Designing an antibody Fv against a RelE/ParE family toxin

This site asks a binder to deal with charges of both signs at close quarters. On the type II toxin-antitoxin system RelE/ParE family toxin from Aquibium, an arginine-rich patch lies beside acidic residues and an exposed phenylalanine. Covering such a surface strips water from charged groups, which is costly unless they find new partners.

Target sequence: MKIRLTRAASDEIQDIYGYLAIQLPSARAGFEERLLQVLRDIRDFPETGRATDKASVRIRNTRPYPYLIYFRTSASEVVVVRVLHGARDPKLCPPDLASRYP

Starting Fv: VH: EVQLQQSGAELVKPGASVKLSCTASGFTYTDSFVHWVKQRPEQGLEWIGRIQPGSGDTKYDPKFQGKATITADTSSNSAYLQLSSLTSEDTAVYYCSRLDYYDDRYYWGQGTLVTVSA VL: DIQMTQSPSSLSASLGGKVTITCKASQDIDDHLAWYQHKPGKGPRLLIHYADDLEPGIPSRFSGSGSGRDYSFSISNLEPEDIATYYCLQQNKGFTFGGGTKLEIK

Computed backbone of the complex, before any changes:
């Protein structure tokens, strides 16, 4: 399977990198490594993560970081549609994790 | 109604091959993965591999490389498990399983018993 | 390759009681753990996915917990219909079943 990022997801990843580089520089490289690992896992096993209200859109967390990857699958590719802070999803992003990365 | 219907029981001789079928009905997405699982009484459940029907993309557990071949036919909404060079270790119940994207639930076939006996 | 160690392999419990089954992964599986019930002559039945997310229609006396490498599954208020073999399944990298736990009710 091929994996692709939307413009929005790519911009959101860059915004997270920029935030971490300034506010939490010790976490920046760790998050990048974790994100790449999770993206590879989604590419190889796109039927993991949690379902959403939209039938084809699933969510995968990036623990120990609070960011959630929203993605969908088709016959030929996986598309990462958003990468967002998980403050609104306490099951996937517990409040104590969310507060460490405001 | 979402269902997976598997082919009937097989009694086969050592060294032969067998091809099992799994036909889906009521699934909205025909490209969801079809998984095959082996169940022996003393060994529990073992994942064999899976196929994405539209692309033909497969992955196998290393223990089944060379033993199992998974194929699909999108026109009949069916997936197949072929087992080659059968031995007594291949005597088992084989299940297919498939995710329905709209209810986010894996459905399972009823299982197919394969008995390898001289 | 991810290995799953499920314990115990068998157990016997009384009606109305509670049992707990554990699975330990050889590496962090990021909550990608499912629990299945299997009865002879029937396909496996999904009870819990993503470690603790109870499937629709499954009674609340079934529960799951855990994270990282260590996961637990419990059945409270045991009923005769709970006689089955239970399996964990990791889905983080490939799929690996645990060895199973045969539950009997005395």
């Amino acid at each position: 399977m091929k994996i692709r990022l939307t413009r929005a997801a790519s911009d959101e990843i860059q915004d997270i990198y920029g935030y971490l580089a300034i506010q939490l520089p010790s976490a920046r490289a760790g998050f990048e490594e974790r994100l790449l690992q999770v993206l590879r896992d989604i590419r190889d096993f796109p039927e993991t993560g949690r379902a959403t209200d939209k039938a084809s859109v699933r969510i995968r967390n990036t623990r120990p970081y609070p960011y959630l990857i929203y993605f969908r699958t088709s016959a030929s590719e996986v598309v990462v549609v958003r990468v967002l802070h998980g403050a609104r999803d306490p099951k996937l992003c517990p409040p104590d994790l969310a507060s460490r990365y405001p | 109604e979402v269902q997976l219907q598997q082919s009937g029981a097989e009694l086969v001789k050592p060294g032969a091959s067998v091809k099992l079928s799994c036909t889906a009905s009521g699934f909205t997405y025909t490209d969801s993965f079809v998984h095959w699982v082996k169940q022996r009484p003393e060994q529990g459940l073992e994942w064999i591999g899976r196929i994405q029907p539209g692309s033909g993309d497969t992955k196998y557990d290393p223990k089944f490389q060379g033993k199992a071949t998974i194929t699909a036919d999108t026109s009949s909404n069916s997936a197949y498990l072929q087992l080659s060079s059968l031995t007594s270790e291949d005597t088992a119940v084989y299940y297919c399983s498939r995710l329905d994207y709209y209810d986010d639930r894996y459905y399972w076939g009823q299982g197919t018993l394969v008995t390898v006996s001289a | 390759d991810i290995q799953m160690t499920q314990s115990p392999s068998s157990l016997s419990a009384s009606l109305g009681g509670k049992v707990t089954i554990t699975c330990k992964a050889s590496q962090d599986i990021d909550d990608h753990l499912a629990w299945y019930q299997h009865k002879p002559g029937k396909g496996p039945r999904l009870l819990i996915h993503y470690a603790d997310d109870l499937e629709p229609g499954i009674p609340s006396r079934f529960s799951g917990s855990g994270s990282g490498r260590d996961y637990s599954f419990s059945i409270s208020n045991l009923e005769p219909e709970d006689i089955a073999t239970y399996y964990c399944l990791q889905q983080n990298k490939g799929f690996t079943f645990g060895g199973g736990t045969k539950l009997e009710i005395k």

All structures and effects on binding described here were computed, not measured. Binder residues carry H: or L: for the heavy or light chain, target residues have no prefix, and numbering is sequential along each chain.

In the starting model, the heavy chain covered the stretch from D44 to E47 and paired H:D104 with R58. The light chain set aspartates against R34, R50, R60, R63 and K91, and rested L:F95 on F45.

1. With H:H35->Y/H:Q52->L, predicted affinity fell relative to the starting design. H:H35 in CDR-H1 had grazed E47, and H:Q52 in CDR-H2 had rested against M1. The variant could not be placed reliably on the target, so crowding by the larger tyrosine is only a guess.

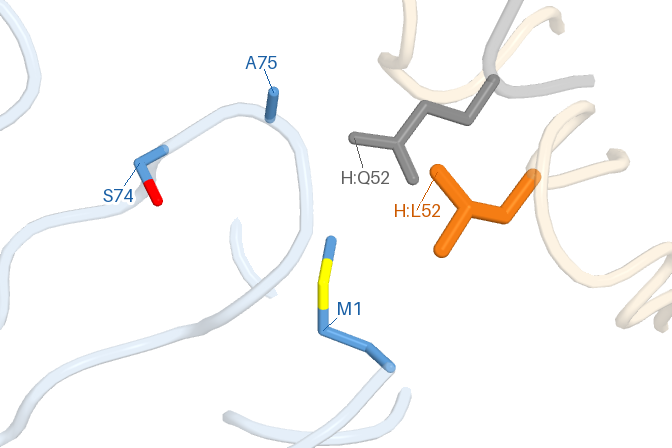
H:Q52->L near M1, S74 and A75, with the old side chain gray, the new one orange and target residues blue. Here and below, any dashes link polar atoms that lie close in one sampled model; a bond that most other predictions lack is treated as absent in the text.

2. H:Y106->M/L:D31->Q/L:G94->T was computed to be unfavorable. L:D31 in CDR-L1 had formed a salt bridge with R63, which neutral glutamine cannot reproduce, while H:Y106 and L:G94 had only brushed E47 and F45, respectively. No dependable structure emerged to show which change mattered.

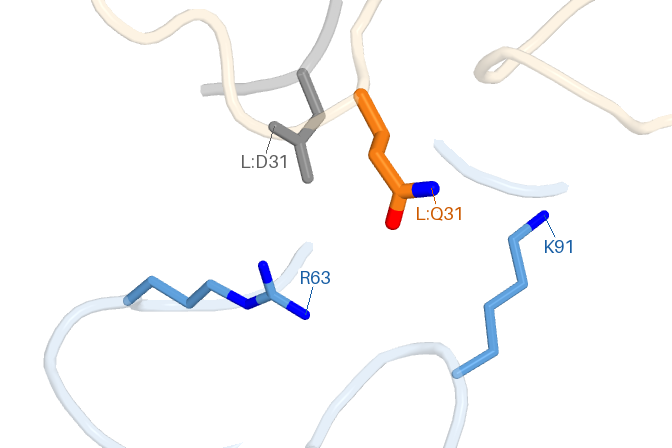
L:D31->Q with target residues R63 and K91.

3. Predicted affinity fell sharply with H:L99->E/L:D31->I/L:Q91->L. H:L99 in CDR-H3 had lain against E47, L:D31 had paired with R63, and L:Q91 had skimmed T48. The new binding mode was uncertain, but putting a carboxylate beside E47 while removing a salt bridge could plausibly have penalized both chains.

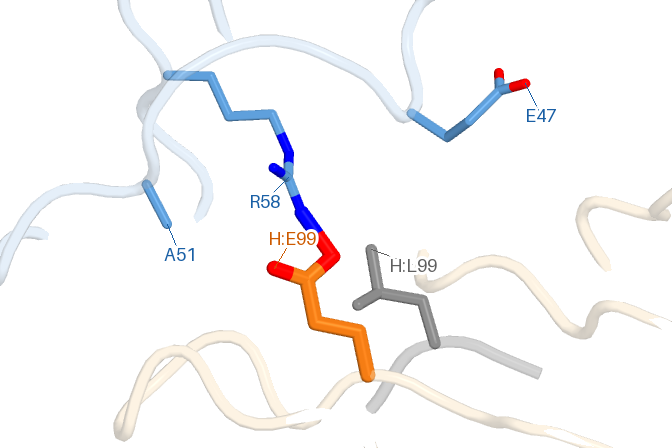
H:L99->E with target residues E47, A51 and R58.

4. H:Y29->F raised predicted affinity and became the best design so far. Neither ring made steady contact with the target from this CDR-H1 position, so direct contacts do not explain the gain. Elsewhere, H:F33 gained packing against T73, and H:H35 and H:R50 against E47. Removing the hydroxyl may have let the loop settle differently.

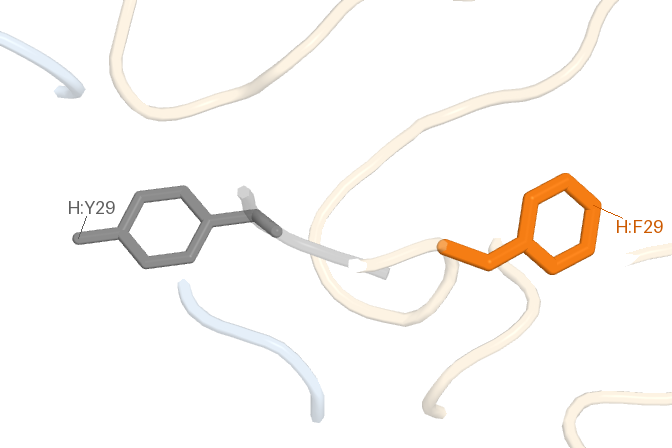
H:Y29->F, with the old binder laid onto the new pose and no target residue close enough to draw.

5. H:L99->Y/L:N92->M lowered predicted affinity from that new baseline. The tyrosine stayed against E47 and added a hydrogen bond to R58. In CDR-L3, however, L:N92 had held R60 through backbone and side-chain hydrogen bonds, and methionine left only glancing contacts. That loss may have outweighed the new bond.

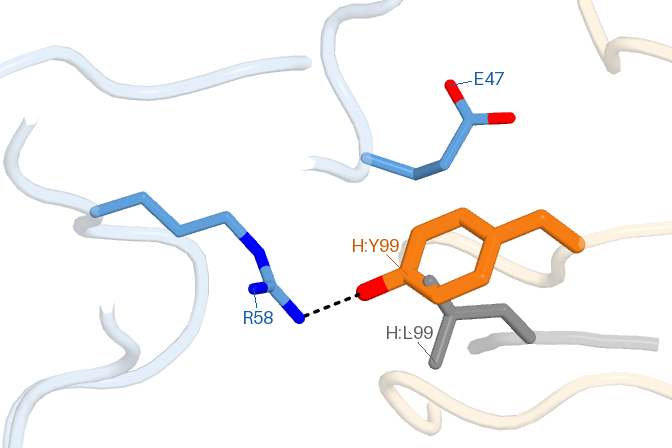
H:L99->Y with target residues E47 and R58.

6. The combination H:T30->D/L:G94->N/L:F95->R was computed to be unfavorable. L:F95 in CDR-L3 had packed against F45, E47 and T48, whereas arginine scarcely reached E47. L:N94 picked up contact with F45, and H:D30 remained marginal beside A75. Losing the aromatic ring is a likely cause, although it was not tested alone here.

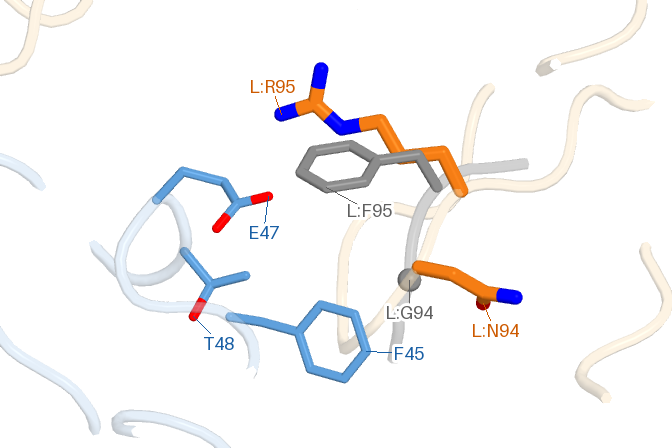
L:F95->R and L:G94->N near F45, E47 and T48.

7. H:D31->N left predicted affinity about the same and was not carried forward. This CDR-H1 aspartate only grazed A75 in the best design so far, and asparagine made no lasting contact. The charge apparently mattered little at this edge of the interface.

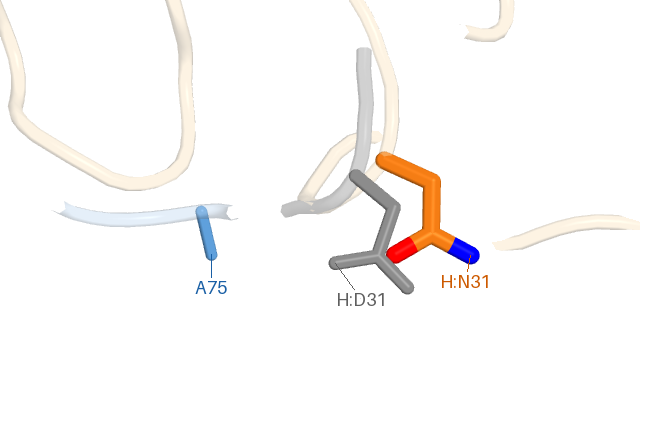
H:D31->N with target residue A75.

8. Predicted affinity fell for H:L99->D/H:Y101->K, both in CDR-H3. Aspartate gave up the leucine's packing on E47 and brought a like charge near it. H:Y101 had shared a backbone hydrogen bond with S56 and leaned on T73 and S74; lysine instead touched S56 and bonded to the T73 backbone. L:D30 also lost its links to N61 and R63, so the cost may have been widely spread.

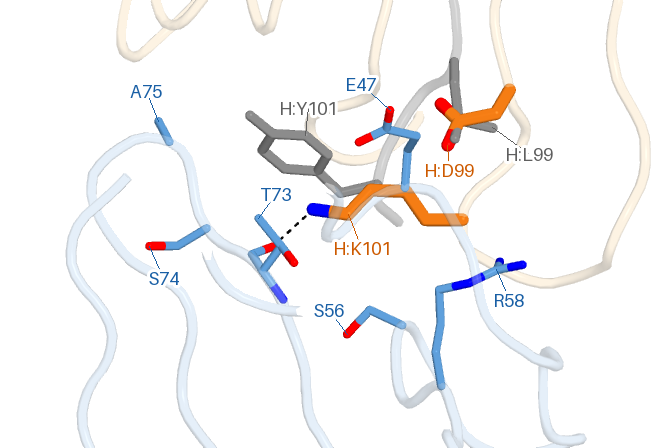
H:Y101->K and H:L99->D near E47, S56, T73 and S74.

9. On its own, L:Y50->R was computed to be unfavorable. The CDR-L2 tyrosine had packed against the target's R50, K91 and L92, while arginine made only faint contact with G49 and R50. A positive side chain was probably a poor match for two basic neighbors and a leucine.

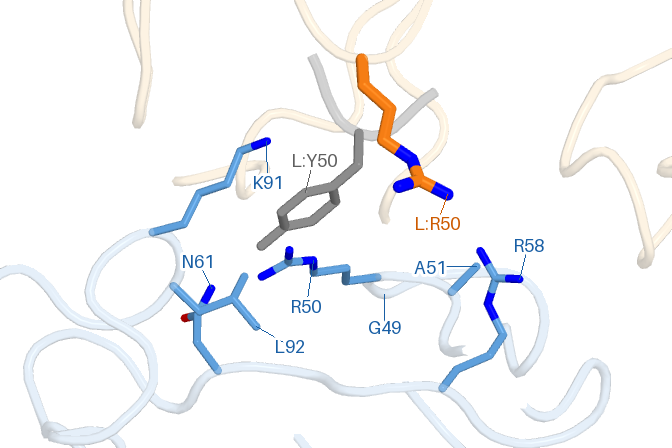
L:Y50->R near target residues G49, R50, K91 and L92.

10. Predicted affinity rose with H:G54->A/H:Y102->E/L:H32->W, and all three were carried forward. L:H32 in CDR-L1 had touched G49 and R60; tryptophan kept both, extended across R50, N61 and L92, and hydrogen-bonded to N61. H:A54 settled against A75, while H:E102 lost the tyrosine's light touch on A55 and S56. An indole suits the flat faces and long stems of arginines, making it the likeliest contributor, though no variant isolated it.

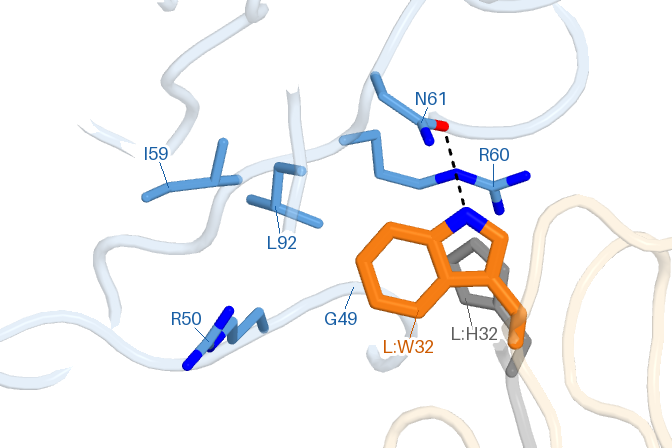
L:H32->W among G49, R50, R60, N61 and L92.

11. H:F33->N/H:R50->P/H:D104->R was computed to be strongly unfavorable. H:N33 hydrogen-bonded to E47 but lacked the ring's packing on P46 and T73. Proline erased the bond from H:R50 to the D44 backbone and its salt bridge with E47. H:R104 reached the backbones of T52 and D53 but gave up the salt bridge with R58. The new hydrogen bonds apparently could not repay those losses.

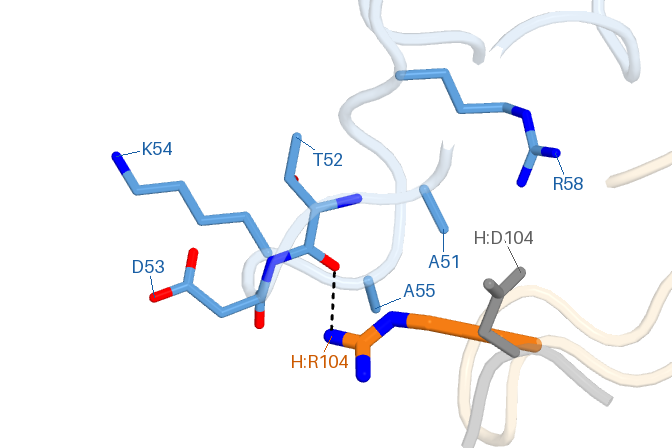
H:D104->R near A51, T52, D53 and R58.

12. Predicted affinity was essentially unchanged by H:F33->L/H:Y101->L, which was not kept. H:L33 retained P46 and E47, traded T73 for F45 and bonded to E47 through its backbone, while H:L101 lost contact with S56. The binder shifted, gaining a hydrogen bond from H:Y106 to E47 and losing the H:R50 salt bridge. These exchanges seem to have roughly canceled.

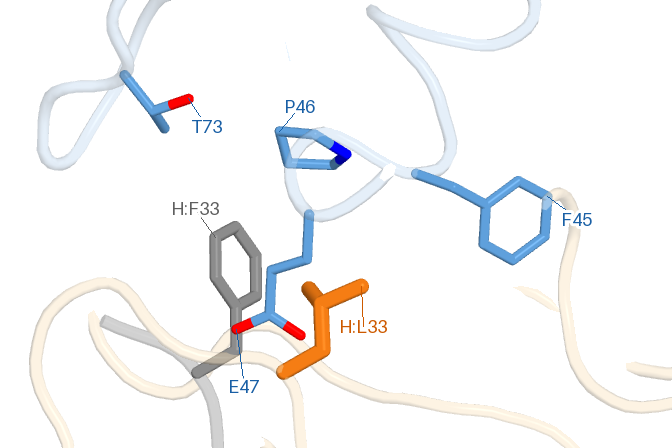
H:F33->L near F45, P46, E47 and T73.

13. The single substitution L:G94->L made predicted affinity fall steeply. This CDR-L3 glycine had barely reached F45, and with leucine no trustworthy pose was found. So slight a contact does not explain the drop; the loop may need glycine's backbone flexibility, or may lack room for a side chain without rearranging.

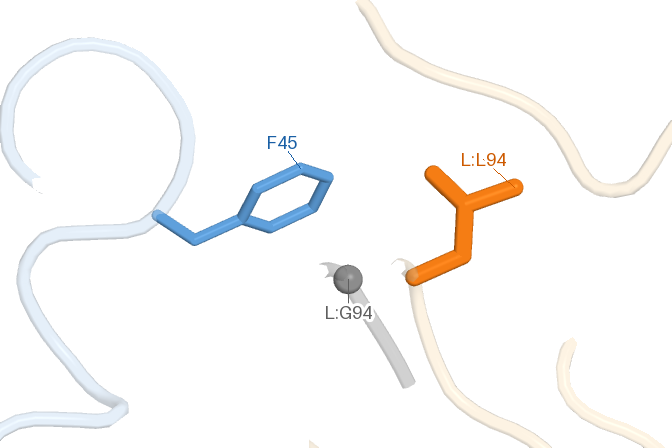
L:G94->L with target residue F45.

14. L:D30->W/L:D53->Y/L:G94->Y brought a large fall in predicted affinity. Each ring found partners: L:W30 lay against R34, R63 and P64, L:Y53 hydrogen-bonded to K91, and L:Y94 met F45. However, the salt bridges from L:D30 to R34 and from L:D53 to R50 and K91 disappeared. Lost charge pairing, replacement of the glycine, or both could have been responsible.

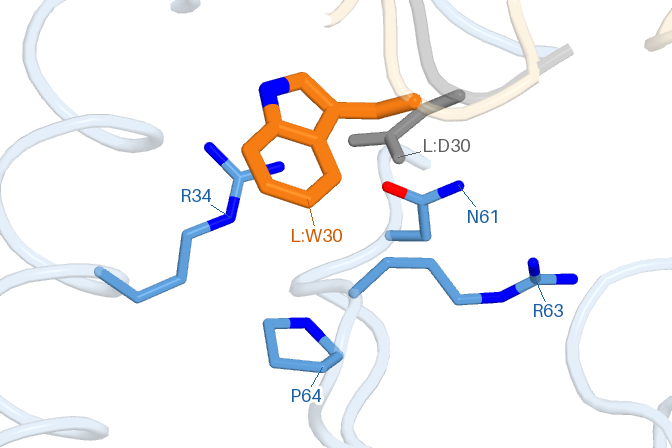
L:D30->W near R34, N61, R63 and P64.

15. H:Q52->N/H:A54->L/L:Y50->L was computed to be favorable and became the best design so far. L:L50 gave up the tyrosine's hydrogen bond to R63 but kept K91 and L92 and added a backbone hydrogen bond to K91. H:L54 stayed on A75, while the shorter H:N52 drew back from M1 and S74. E47 gained hydrogen bonds from H:Y101 and the H:F33 backbone but lost its salt bridge with H:R50. No single substitution can take the credit.

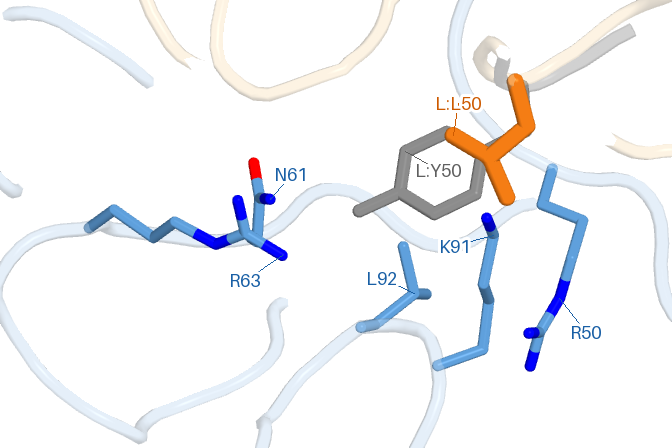
L:Y50->L near target residues R50, R63, K91 and L92.

16. With L:D52->V, predicted affinity fell. The CDR-L2 aspartate had formed a salt bridge with K91, whereas valine found no steady partner, and L:L50 lost its packing on that lysine too. As a lone change, this was good evidence that the predictions valued the charge pair.

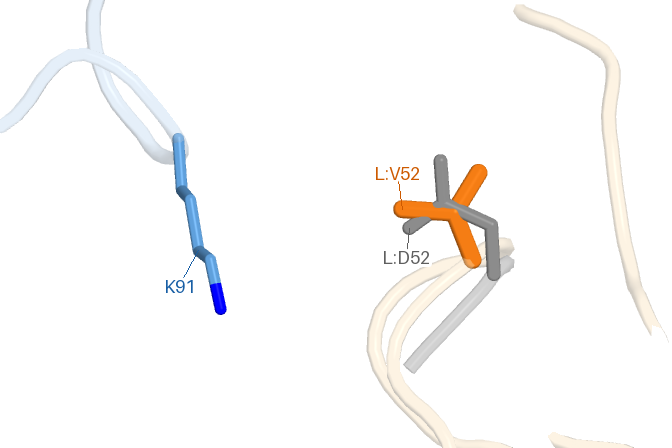
L:D52->V with target residue K91.

17. L:F95->P was computed to be unfavorable. Proline still met F45 but no longer reached T48, and H:Y101 lost its hold on E47, although H:Y106 gained a bond there. The larger phenyl ring probably spanned this target loop better, and proline may also have constrained CDR-L3.

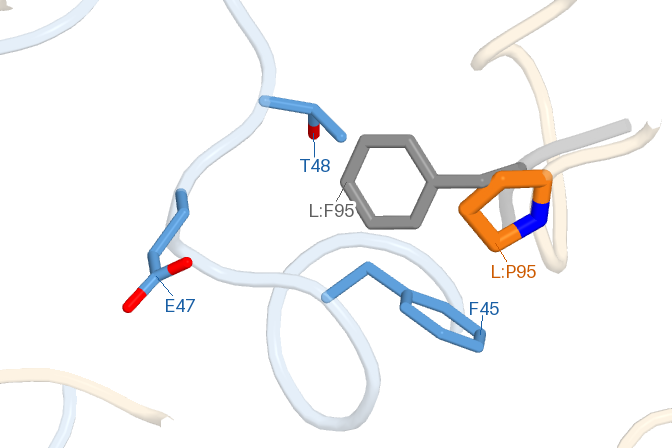
L:F95->P near F45, E47 and T48.

18. Predicted affinity rose with H:R50->Y/H:L54->R, and both CDR-H2 substitutions were kept. Tyrosine preserved the hydrogen bond to the D44 backbone and added packing against F45, while H:R54 lay on A75 as leucine had. H:D57, H:D104 and H:Y106 gained hydrogen bonds to the backbones of M1, A51 and E47, respectively. A ring with a hydroxyl plausibly suits this half-polar, half-aromatic spot, though the two changes were not separated.

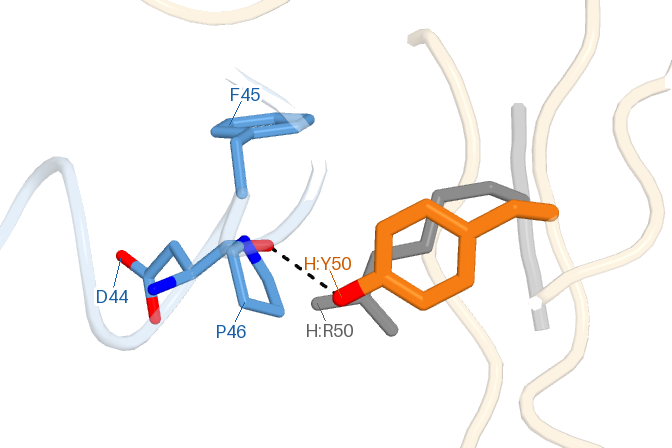
H:R50->Y near D44, F45 and P46.

Variant 18 was the best design overall, with predicted affinity far above that of the start. Its net substitutions were H:Y29->F/H:R50->Y/H:Q52->N/H:G54->R/H:Y102->E/L:H32->W/L:Y50->L.

Final Fv: VH: EVQLQQSGAELVKPGASVKLSCTASGFTFTDSFVHWVKQRPEQGLEWIGYINPRSGDTKYDPKFQGKATITADTSSNSAYLQLSSLTSEDTAVYYCSRLDYEDDRYYWGQGTLVTVSA VL: DIQMTQSPSSLSASLGGKVTITCKASQDIDDWLAWYQHKPGKGPRLLIHLADDLEPGIPSRFSGSGSGRDYSFSISNLEPEDIATYYCLQQNKGFTFGGGTKLEIK

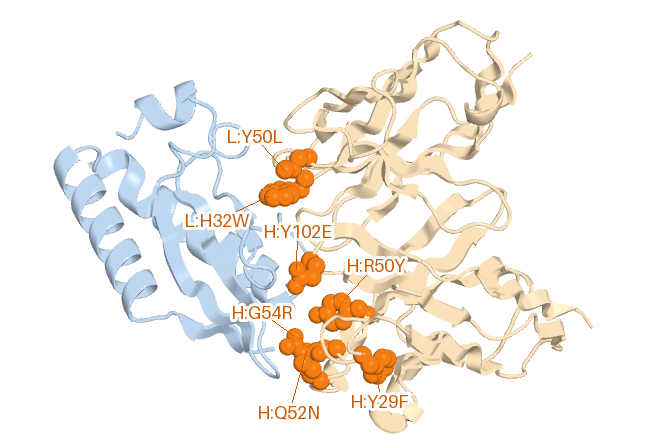
The whole final complex, with the target pale blue, the binder pale orange and side chains that differ from the start as orange spheres.

Against this target, the predictions favored carboxylates facing the basic residues: L:D30 at R34, L:D31 at R63, L:D52 at K91 and H:D104 at R58. Of these, only L:D52 was tested alone. Within that basic patch they favored uncharged side chains, with a broad aromatic at L:32, leucine at L:50 against K91 and L92, and an amide at L:92 to hydrogen-bond with R60.

Along D44 to T48, the favored design surrounded F45 with the rings of H:W47, H:Y50 and L:F95. It held E47 with uncharged partners, using packing from H:F33 and H:L99 and hydrogen bonds from H:H35 and H:Y101, while H:K59 and L:K93 paired with D44 and D41. Away from direct contact, phenylalanine was preferred to tyrosine at H:29.

The predictions argued against leucine in place of L:G94, arginine at L:50, proline at L:95 and removing the charge of L:D52. Less directly, because they came in combinations, they also argued against other side chains at L:94, acids at H:99 beside E47, and trading salt bridges for extra bulk.